Researcher: The surface this antibody Fv covers is a patch of helices and loops on a response regulator transcription factor from Pseudomonadota.

The target sequence is LTEREHDVLLRVAKGYTLPEIAVQLGLSRQTISDYVKNIYRKLNVSSRAEAALEAQRLGLFRSAASSAAMAR

The starting design is VH: QVQLVQSGAEVKKPGSSVKVSCKASGYTSTDKEIHWVRQAPGQGLEWMGWIDIDEGVFQYNEKFKGRVTITADKSTSTAYMELSSLRSEDTAVYYCARFTKDRSYWGQGTTVTVSS VL: DIQMTQSPSSLSASVGDRVTITCKASQNIGKYLAWYQQKPGKAPKSLISSATSLDSGVPSRFSGSGSGTDFTLTISSLQPEDFATYFCQQSFREPSTFGQGTKVEIK

Backbone model:
């Protein structure tokens, strides 16, 4: 996954909606929708729940915790 | 069929506010965003912000922060744009629009004139 | 903010001419570019979405090309009804921004 796809996936896995992710990342809703589609294709998943489980299996949630610690 | 119908023209004094409405109909289930774009006489187009009518999530162009408020009423599928502390340079046609992957839909425009 | 720069600012052409309008983005915007036609007193009309996709009901003489930072709108054989101003718009990053416009005048 690219860095942008990783950022989007983490927010999808946390339960944010596409409009919310667009605001958080400063990208258009259209751009976020395309990222989600590409992420699902690359991970071979078809739902938010499957994407979140795959992100956890790949250890991607650890980056979100590290980012929060660094912002302190 | 997607349609965007806006409220009528307004004449305002400097320092006052204007609130323009945009009623959306016929939109698809996948895109509920209403964008606001204005165009001063003889000028280009300037994006002001958007709101998702269903979720109420919104974003403003920083140029207008502090003066613009974009809201929605989900029950009537209507978005509103309010611009406060009006100046003569705010004289423009204000459009609501929907930008989808396949095409864009525009309201008919609302002329706002700010004069003494 | 991503600046969108159109060239030329205006042009005059004859019916039947091939017309080319360019749009340059200050940053890579991928394919997230749209082209609009606007006639005096009217709302903009969608022509091209996603840089290259011709919108429904738009004549096939209109085409879009490019990706990244350099984009082109082409009118292969200019018609009298094509007198208008043309704008590009990026929808990759917010705030969404428009080119300053290209006025096409028919001789």
């Amino acid at each position: 996954l690219t860095e942008r796809e990783h950022d989007v996936l983490l927010r999808v896995a946390k339960g944010y909606t596409l409009p919310e992710i667009a605001v958080q990342l400063g990208l258009s809703r259209q751009t976020i929708s395309d990222y989600v589609k590409n992420i699902y294709r690359k991970l071979n998943v078809s739902s938010r729940a499957e994407a979140a489980l795959e992100a956890q299996r790949l250890g991607l949630f650890r980056s979100a915790a590290s980012s929060a610690a660094m912002a302190r | 069929q997607v349609q965007l119908v806006q409220s009528g023209a307004e004449v305002k004094k400097p320092g006052s506010s204007v609130k323009v409405s945009c009623k959306a109909s016929g939109y698809t289930s996948t895109d509920k965003e209403i964008h606001w774009v204005r165009q001063a006489p003889g000028q280009g187009l300037e994006w002001m912000g958007w709101i998702d009518i269903d979720e109420g999530v919104f974003q403003y162009n920083e140029k207008f922060k502090g003066r613009v408020t974009i809201t929605a009423d989900k029950s009537t599928s209507t978005a509103y744009m309010e611009l406060s502390s009006l100046r003569s340079e705010d004289t423009a046609v204000y459009y609501c629009a929907r930008f989808t992957k396949d095409r864009s839909y525009w309201g008919q425009g609302t002329t706002v004139t700010v004069s003494s | 903010d991503i600046q969108m720069t159109q060239s030329p600012s205006s042009l005059s052409a004859s019916v039947g001419d091939r017309v080319t309008i360019t749009c340059k983005a200050s940053q890579n915007i991928g394919k997230y570019l749209a082209w609009y036609q606007q006639k005096p007193g009217k709302a903009p009309k969608s022509l091209i979405s996603s840089a290259t996709s011709l919108d429904s009901g738009v004549p096939s003489r209109f085409s879009g090309s490019g990706s990244g930072t350099d984009f082109t709108l082409t009118i292969s054989s200019l018609q009298p009804e094509d007198f208008a101003t043309y704008f590009c718009q990026q929808s990759f990053r917010e705030p969404s921004t428009f080119g300053q416009g290209t006025k096409v005048e028919i001789k």

Modeller: Every structure here is modelled, and every verdict on binding is a prediction drawn from it, with nothing measured. HC and LC mark the binder's heavy and light chains, each numbered sequentially. The HC loops lie over target Thr17, Pro19, Glu20, Val23 and Arg29 and reach Gln30 and Asp34, while the LC loops follow the target from Gly26 to Asp34.

Researcher: The first round is LC E94I. The glutamate rests on target Leu27 and shares a backbone hydrogen bond with target Gly26. What happens?

Modeller: The predicted effect is positive, making this the best design so far. Isoleucine keeps the bond and packs against target Gly26, and HC Phe99 gains a backbone hydrogen bond to target Gln30. A nonpolar side chain probably suits this uncharged loop better.

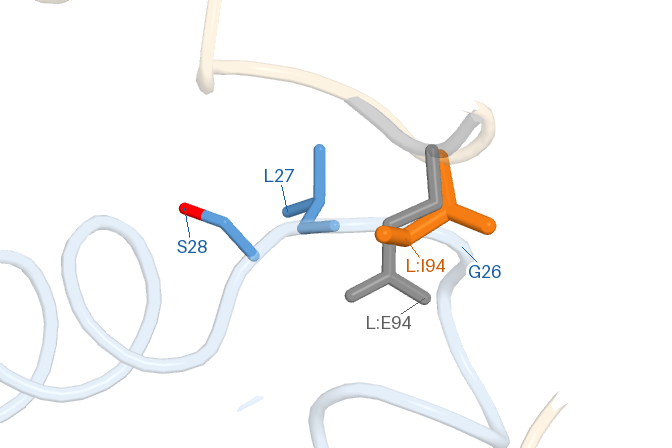
LC E94I beside target Gly26, Leu27 and Ser28, with the old side chain gray, the new one orange and the target's residues blue. These views use one predicted model apiece and draw its polar contacts as dashes; the text counts only contacts that most of the models share.

Researcher: From there, what about HC E55D/LC I94E? HC Glu55 hydrogen-bonds to target Thr17 and touches Pro19, and LC Ile94 sits on target Gly26.

Modeller: A large predicted loss, with no reliable bound arrangement. This undoes the previous gain, and the shorter aspartate may not reach target Thr17, but the two effects cannot be separated.

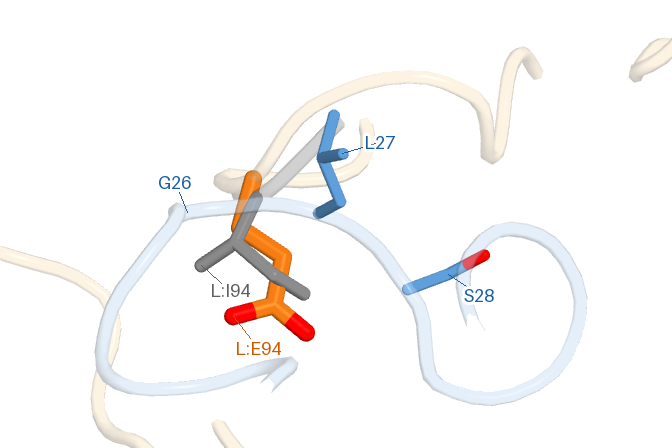
LC I94E, laid onto the earlier design's pose, near target Gly26, Leu27 and Ser28.

Researcher: And HC E55D/LC F92K? Besides shortening that glutamate, it replaces a ring lying against target Leu27 and Thr31.

Modeller: The predicted effect is strongly negative, and the binder's placement becomes uncertain. Lysine may be a poor match for a leucine surface, though either edit could be responsible.

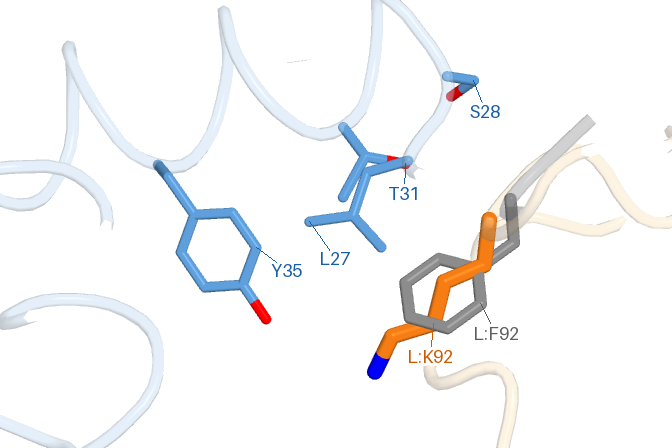
LC F92K with target Leu27, Ser28, Thr31 and Tyr35.

Researcher: HC Glu33 leans on target Arg29. What does HC E33P do?

Modeller: It brings a large predicted loss, leaving no dependable pose to inspect. Proline removes a negative charge beside the arginine and restricts the backbone, and either might matter.

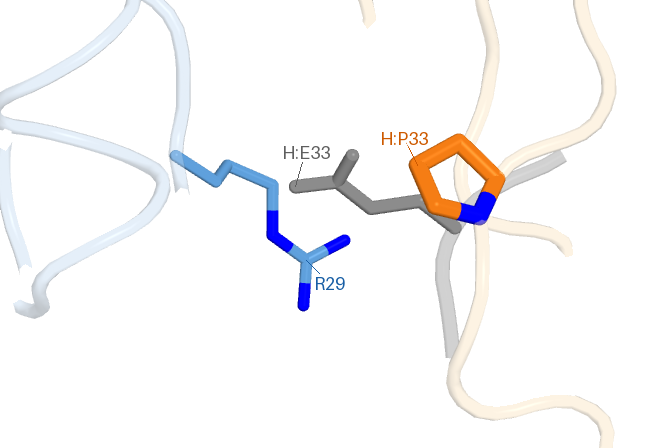
HC E33P beside target Arg29.

Researcher: HC Lys101 sits near another positive charge, target Lys37. How does HC K101H fare?

Modeller: The prediction is about level, so the edit is not kept. Histidine hydrogen-bonds to target Gln30 and Asp34 and packs against the former, while HC Trp50 loses touch with target Val23. These changes may offset each other.

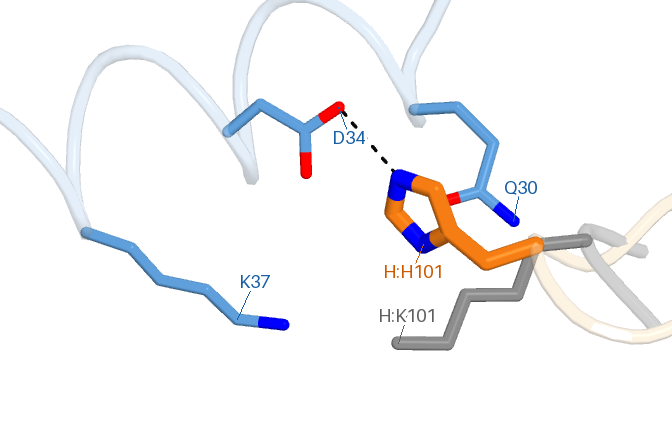
HC K101H with target Gln30, Asp34 and Lys37.

Researcher: What about LC F92M, replacing the ring on target Leu27 and Thr31?

Modeller: Essentially no predicted change. Methionine loses that packing but retains the backbone hydrogen bonds to target Ser28 and Thr31, which suggests that the backbone does much of the work here.

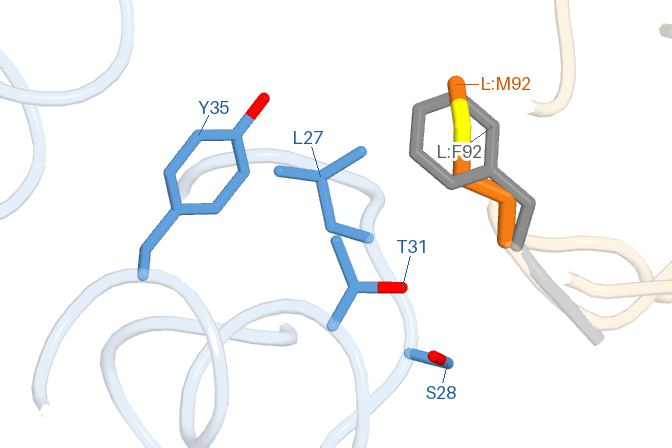
LC F92M with target Leu27, Ser28, Thr31 and Tyr35.

Researcher: HC W50V/LC F92Y alters that same ring, along with a tryptophan covering target Pro19 and Val23. What follows?

Modeller: The predicted effect is negative. Tyrosine preserves the phenylalanine's contacts, but valine makes no lasting contact. Elsewhere, LC Lys31 gains a salt bridge to target Asp34 and HC Phe99 loses its hydrogen bond. The missing tryptophan packing may contribute, though this round does not isolate it.

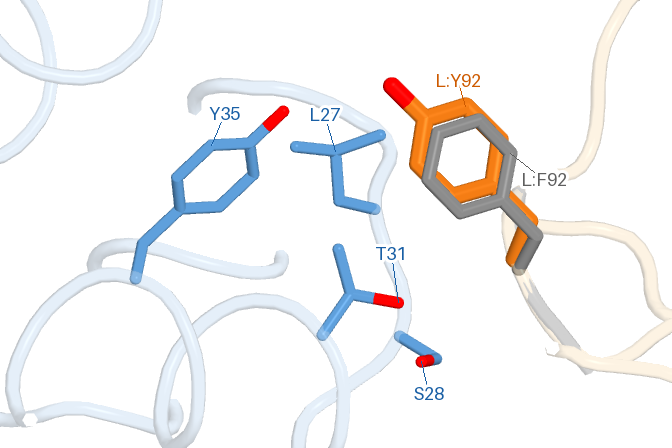
LC F92Y with target Leu27, Ser28, Thr31 and Tyr35.

Researcher: HC Thr30 only grazes target Arg29. Does HC T30Y make a difference?

Modeller: The predicted effect is neutral. Tyrosine finds no stable partner, so this position is probably peripheral. The contacts of HC Trp50 with target Val23 and HC Phe99 with target Gln30 lapse at little apparent cost.

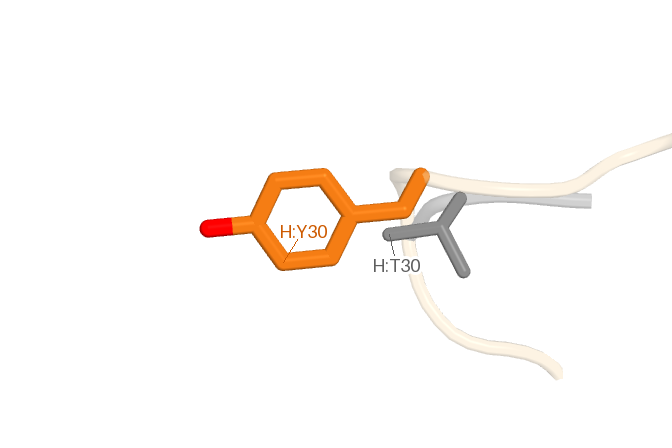
HC T30Y, with no target residue near enough to be drawn.

Researcher: What about HC W50Y, a different aromatic in place of the tryptophan on target Pro19 and Val23?

Modeller: The predicted loss is large, and no trustworthy pose emerges. Tyrosine's shape or hydroxyl might fit badly here, but there are no contacts to confirm that.

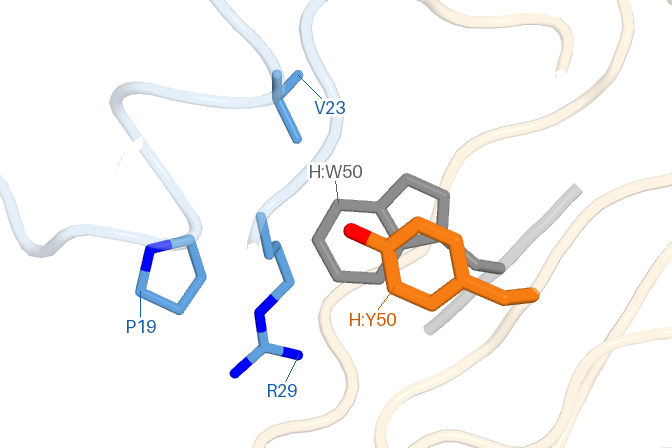
HC W50Y with target Pro19, Val23 and Arg29.

Researcher: LC Tyr32 lies across target Gln30, Thr31 and Asp34, hydrogen-bonding to the aspartate. How does LC Y32T come out?

Modeller: Strongly negative in the prediction. Threonine touches only target Gln30, and HC Trp50 and HC Phe99 also shed contacts. It has a hydroxyl, but seems too short to deliver it to target Asp34.

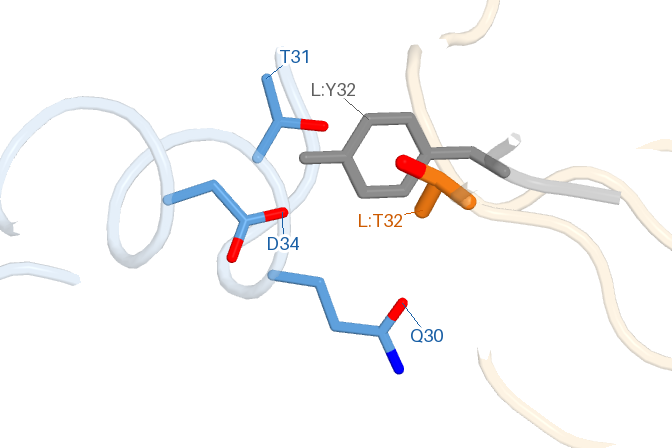
LC Y32T with target Gln30, Thr31 and Asp34.

Researcher: And LC Y32S, replacing the same tyrosine on that helix?

Modeller: Again a large predicted loss. Serine just brushes target Thr31. New contacts elsewhere, including a salt bridge from HC Asp31 to target Arg29, apparently cannot replace the ring and its hydrogen bond.

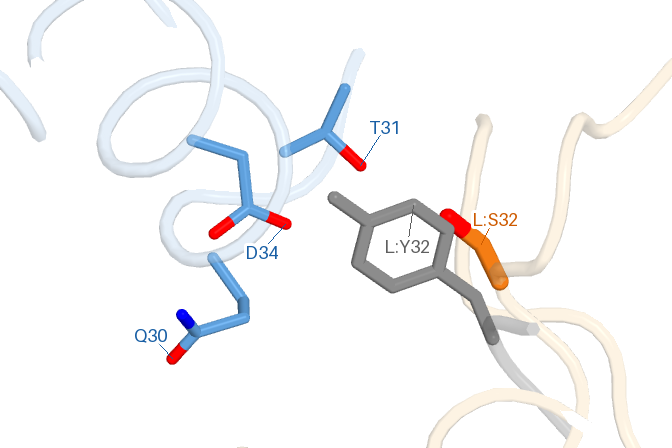
LC Y32S with target Gln30, Thr31 and Asp34.

Researcher: LC Arg93 rests on target Leu27, close to the like charge of target Arg4. What comes of LC R93W?

Modeller: The prediction hardly moves, so arginine stays. Tryptophan keeps the leucine contact without the charge. HC Asp31 pairs with target Arg29 and LC Ile94 packs more widely, while HC Trp50 and HC Phe99 lose contacts. Removing the repulsion seems insufficient by itself.

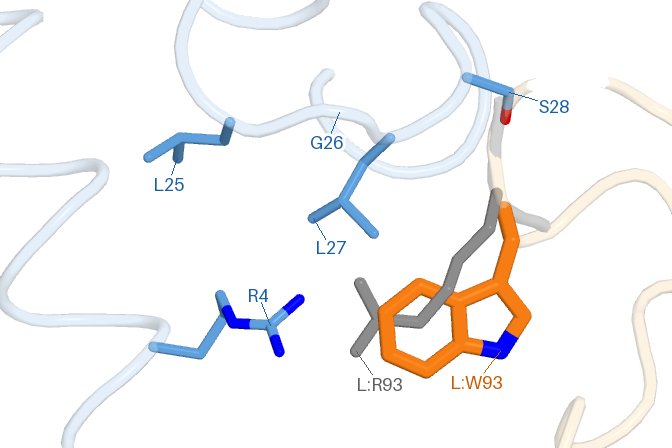
LC R93W with target Arg4 and Leu25 through Ser28.

Researcher: What of HC V57Q/LC Y32T? The valine touches target Pro19 and Glu20, and the tyrosine spans target Gln30, Thr31 and Asp34.

Modeller: The pair gives a large predicted loss and no well-defined complex. LC Y32T does similar harm alone, so this says little about the glutamine.

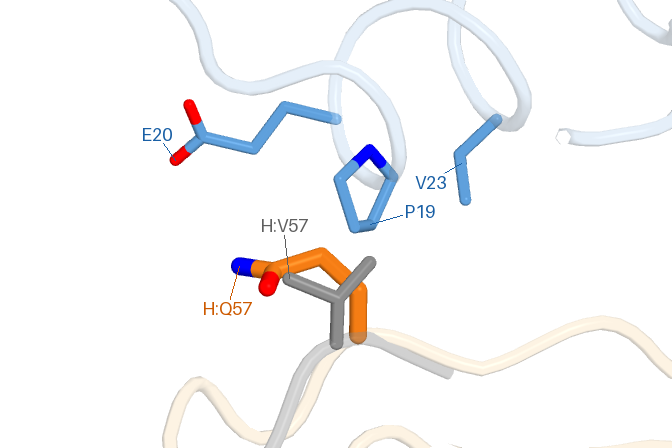
HC V57Q with target Pro19, Glu20 and Val23.

Researcher: How about LC Y32P, again replacing the ring bonded to target Asp34?

Modeller: Its predicted effect is sharply negative, and the binder cannot be placed with confidence. Proline offers neither an aromatic face nor a hydrogen-bond donor, and it may also distort the loop.

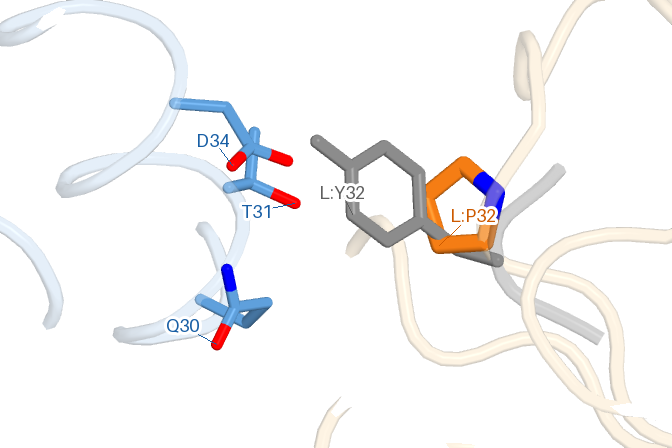
LC Y32P with target Gln30, Thr31 and Asp34.

Researcher: LC Y32H/I94Y changes that tyrosine and the isoleucine on target Gly26. What is the result?

Modeller: Neither a predicted gain nor a loss, so the best design so far still carries only LC E94I. Histidine packs against target Thr31 and Asp34 and keeps the hydrogen bond to the aspartate. LC Tyr94 touches target Ser28 but lacks the backbone bond to Gly26. A ring that donates a hydrogen bond may be what LC position 32 needs, although the paired edit clouds that inference.

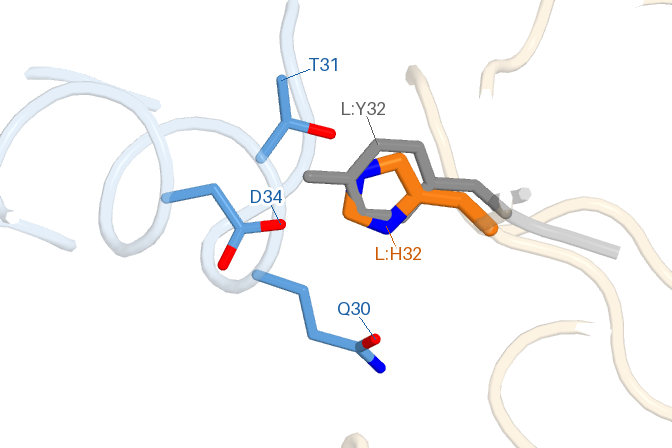
LC Y32H with target Gln30, Thr31 and Asp34.

Researcher: And LC R93Y, at the arginine touching target Leu27 near Arg4?

Modeller: A predicted gain, and it is carried forward. Tyrosine holds the leucine contact, and LC Ile94 adds packing on target Ser28, while HC Trp50 leaves target Val23 and HC Phe99 loses its bond. Relief of repulsion may help, but tryptophan removes the charge too, and the contacts do not explain why tyrosine does better.

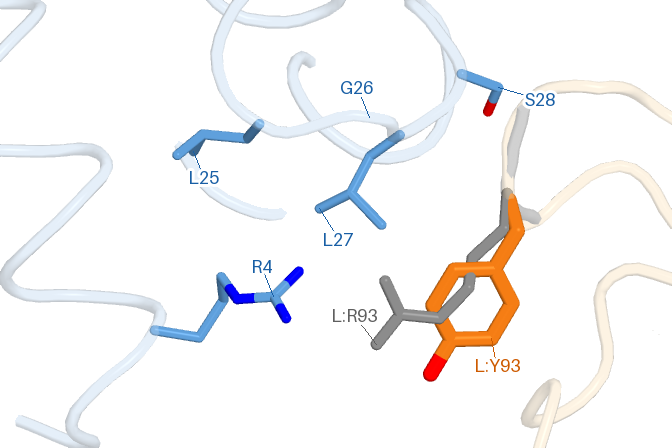
LC R93Y with target Arg4 and Leu25 through Ser28.

Researcher: On that design, what does LC S91Q/F92Y do? The serine has a backbone hydrogen bond to target Ser28, and the phenylalanine lies on target Leu27 and Thr31.

Modeller: The predicted effect is positive, and both edits join the best design so far. Glutamine adds a hydrogen bond to target Gln30, and tyrosine adds one to target Tyr35. The ring packing and bonds to target Ser28 persist, though the backbone bond to Thr31 goes. Reaching further polar partners probably helps, but neither edit can take the credit alone.

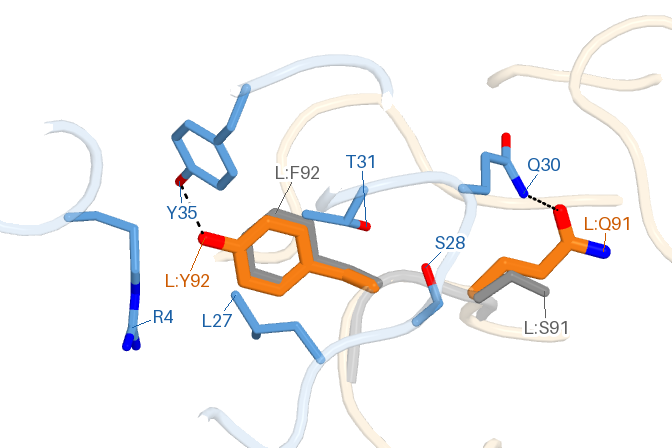
LC S91Q/F92Y with target residues including Leu27, Ser28, Gln30, Thr31 and Tyr35.

Researcher: What about HC W50L/LC S96G? The tryptophan now touches only target Pro19, and the serine has no consistent target contact.

Modeller: The prediction is about unchanged, and the pair is not kept. Neither new residue engages the target steadily, but HC Val57 reaches target Val23, LC Ile94 reaches target Ala22, and LC Tyr92 gains a backbone bond to target Thr31. These shifts may compensate, so the tryptophan appears replaceable in this setting.

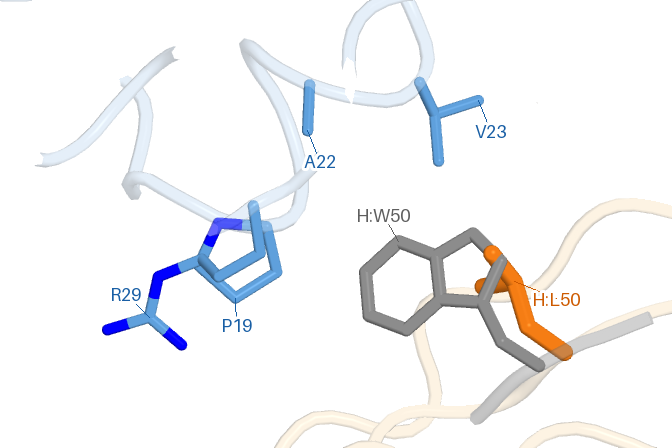
HC W50L with target Pro19, Ala22, Val23 and Arg29.

Researcher: Which design is best overall?

Modeller: The one carrying LC S91Q/F92Y/R93Y/E94I with the HC unchanged. It shows a large predicted gain over the start, and its interface is modelled with confidence.

Its sequence is VH: QVQLVQSGAEVKKPGSSVKVSCKASGYTSTDKEIHWVRQAPGQGLEWMGWIDIDEGVFQYNEKFKGRVTITADKSTSTAYMELSSLRSEDTAVYYCARFTKDRSYWGQGTTVTVSS VL: DIQMTQSPSSLSASVGDRVTITCKASQNIGKYLAWYQQKPGKAPKSLISSATSLDSGVPSRFSGSGSGTDFTLTISSLQPEDFATYFCQQQYYIPSTFGQGTKVEIK

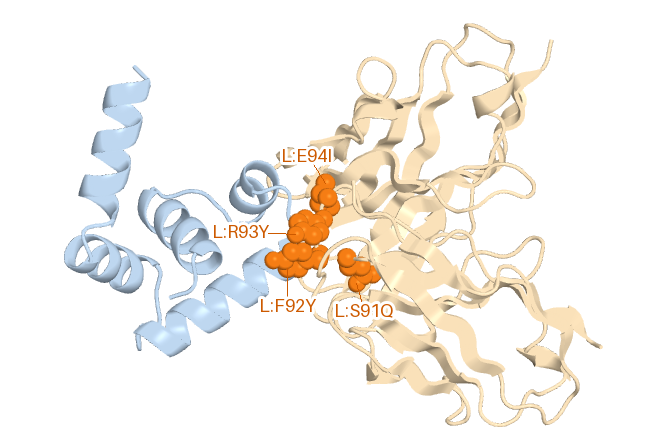
The whole final complex, with the target pale blue, the binder pale orange and the side chains that differ from the start as orange spheres.

Researcher: So what does this target want from a binder?

Modeller: The predictions favor uncharged side chains at LC positions 91 to 94, with backbone hydrogen bonds to the target's Gly26 to Ser28 loop. That means glutamine at 91 and tyrosine at 92, taken together, to reach target Gln30 and Tyr35, then tyrosine at 93 and isoleucine at 94 to pack around target Leu27. At LC position 32 they favor a ring that hydrogen-bonds to target Asp34: tyrosine, or possibly histidine.

On the HC side, the favored design surrounds target Pro19 with HC Trp50, Asp52, Glu55 and Val57, the glutamate also bonding to target Thr17. HC Asp31 and Lys101 supply opposite charges to target Arg29 and Asp34, though histidine is tolerated in place of the lysine.

The predictions argue against short side chains or proline at LC position 32, glutamate at LC position 94, proline at HC position 33 and tyrosine at HC position 50, where leucine is tolerated in the one setting tried. HC E55D, HC W50V and LC F92K also warrant caution, though their predicted losses come only in combination with other edits.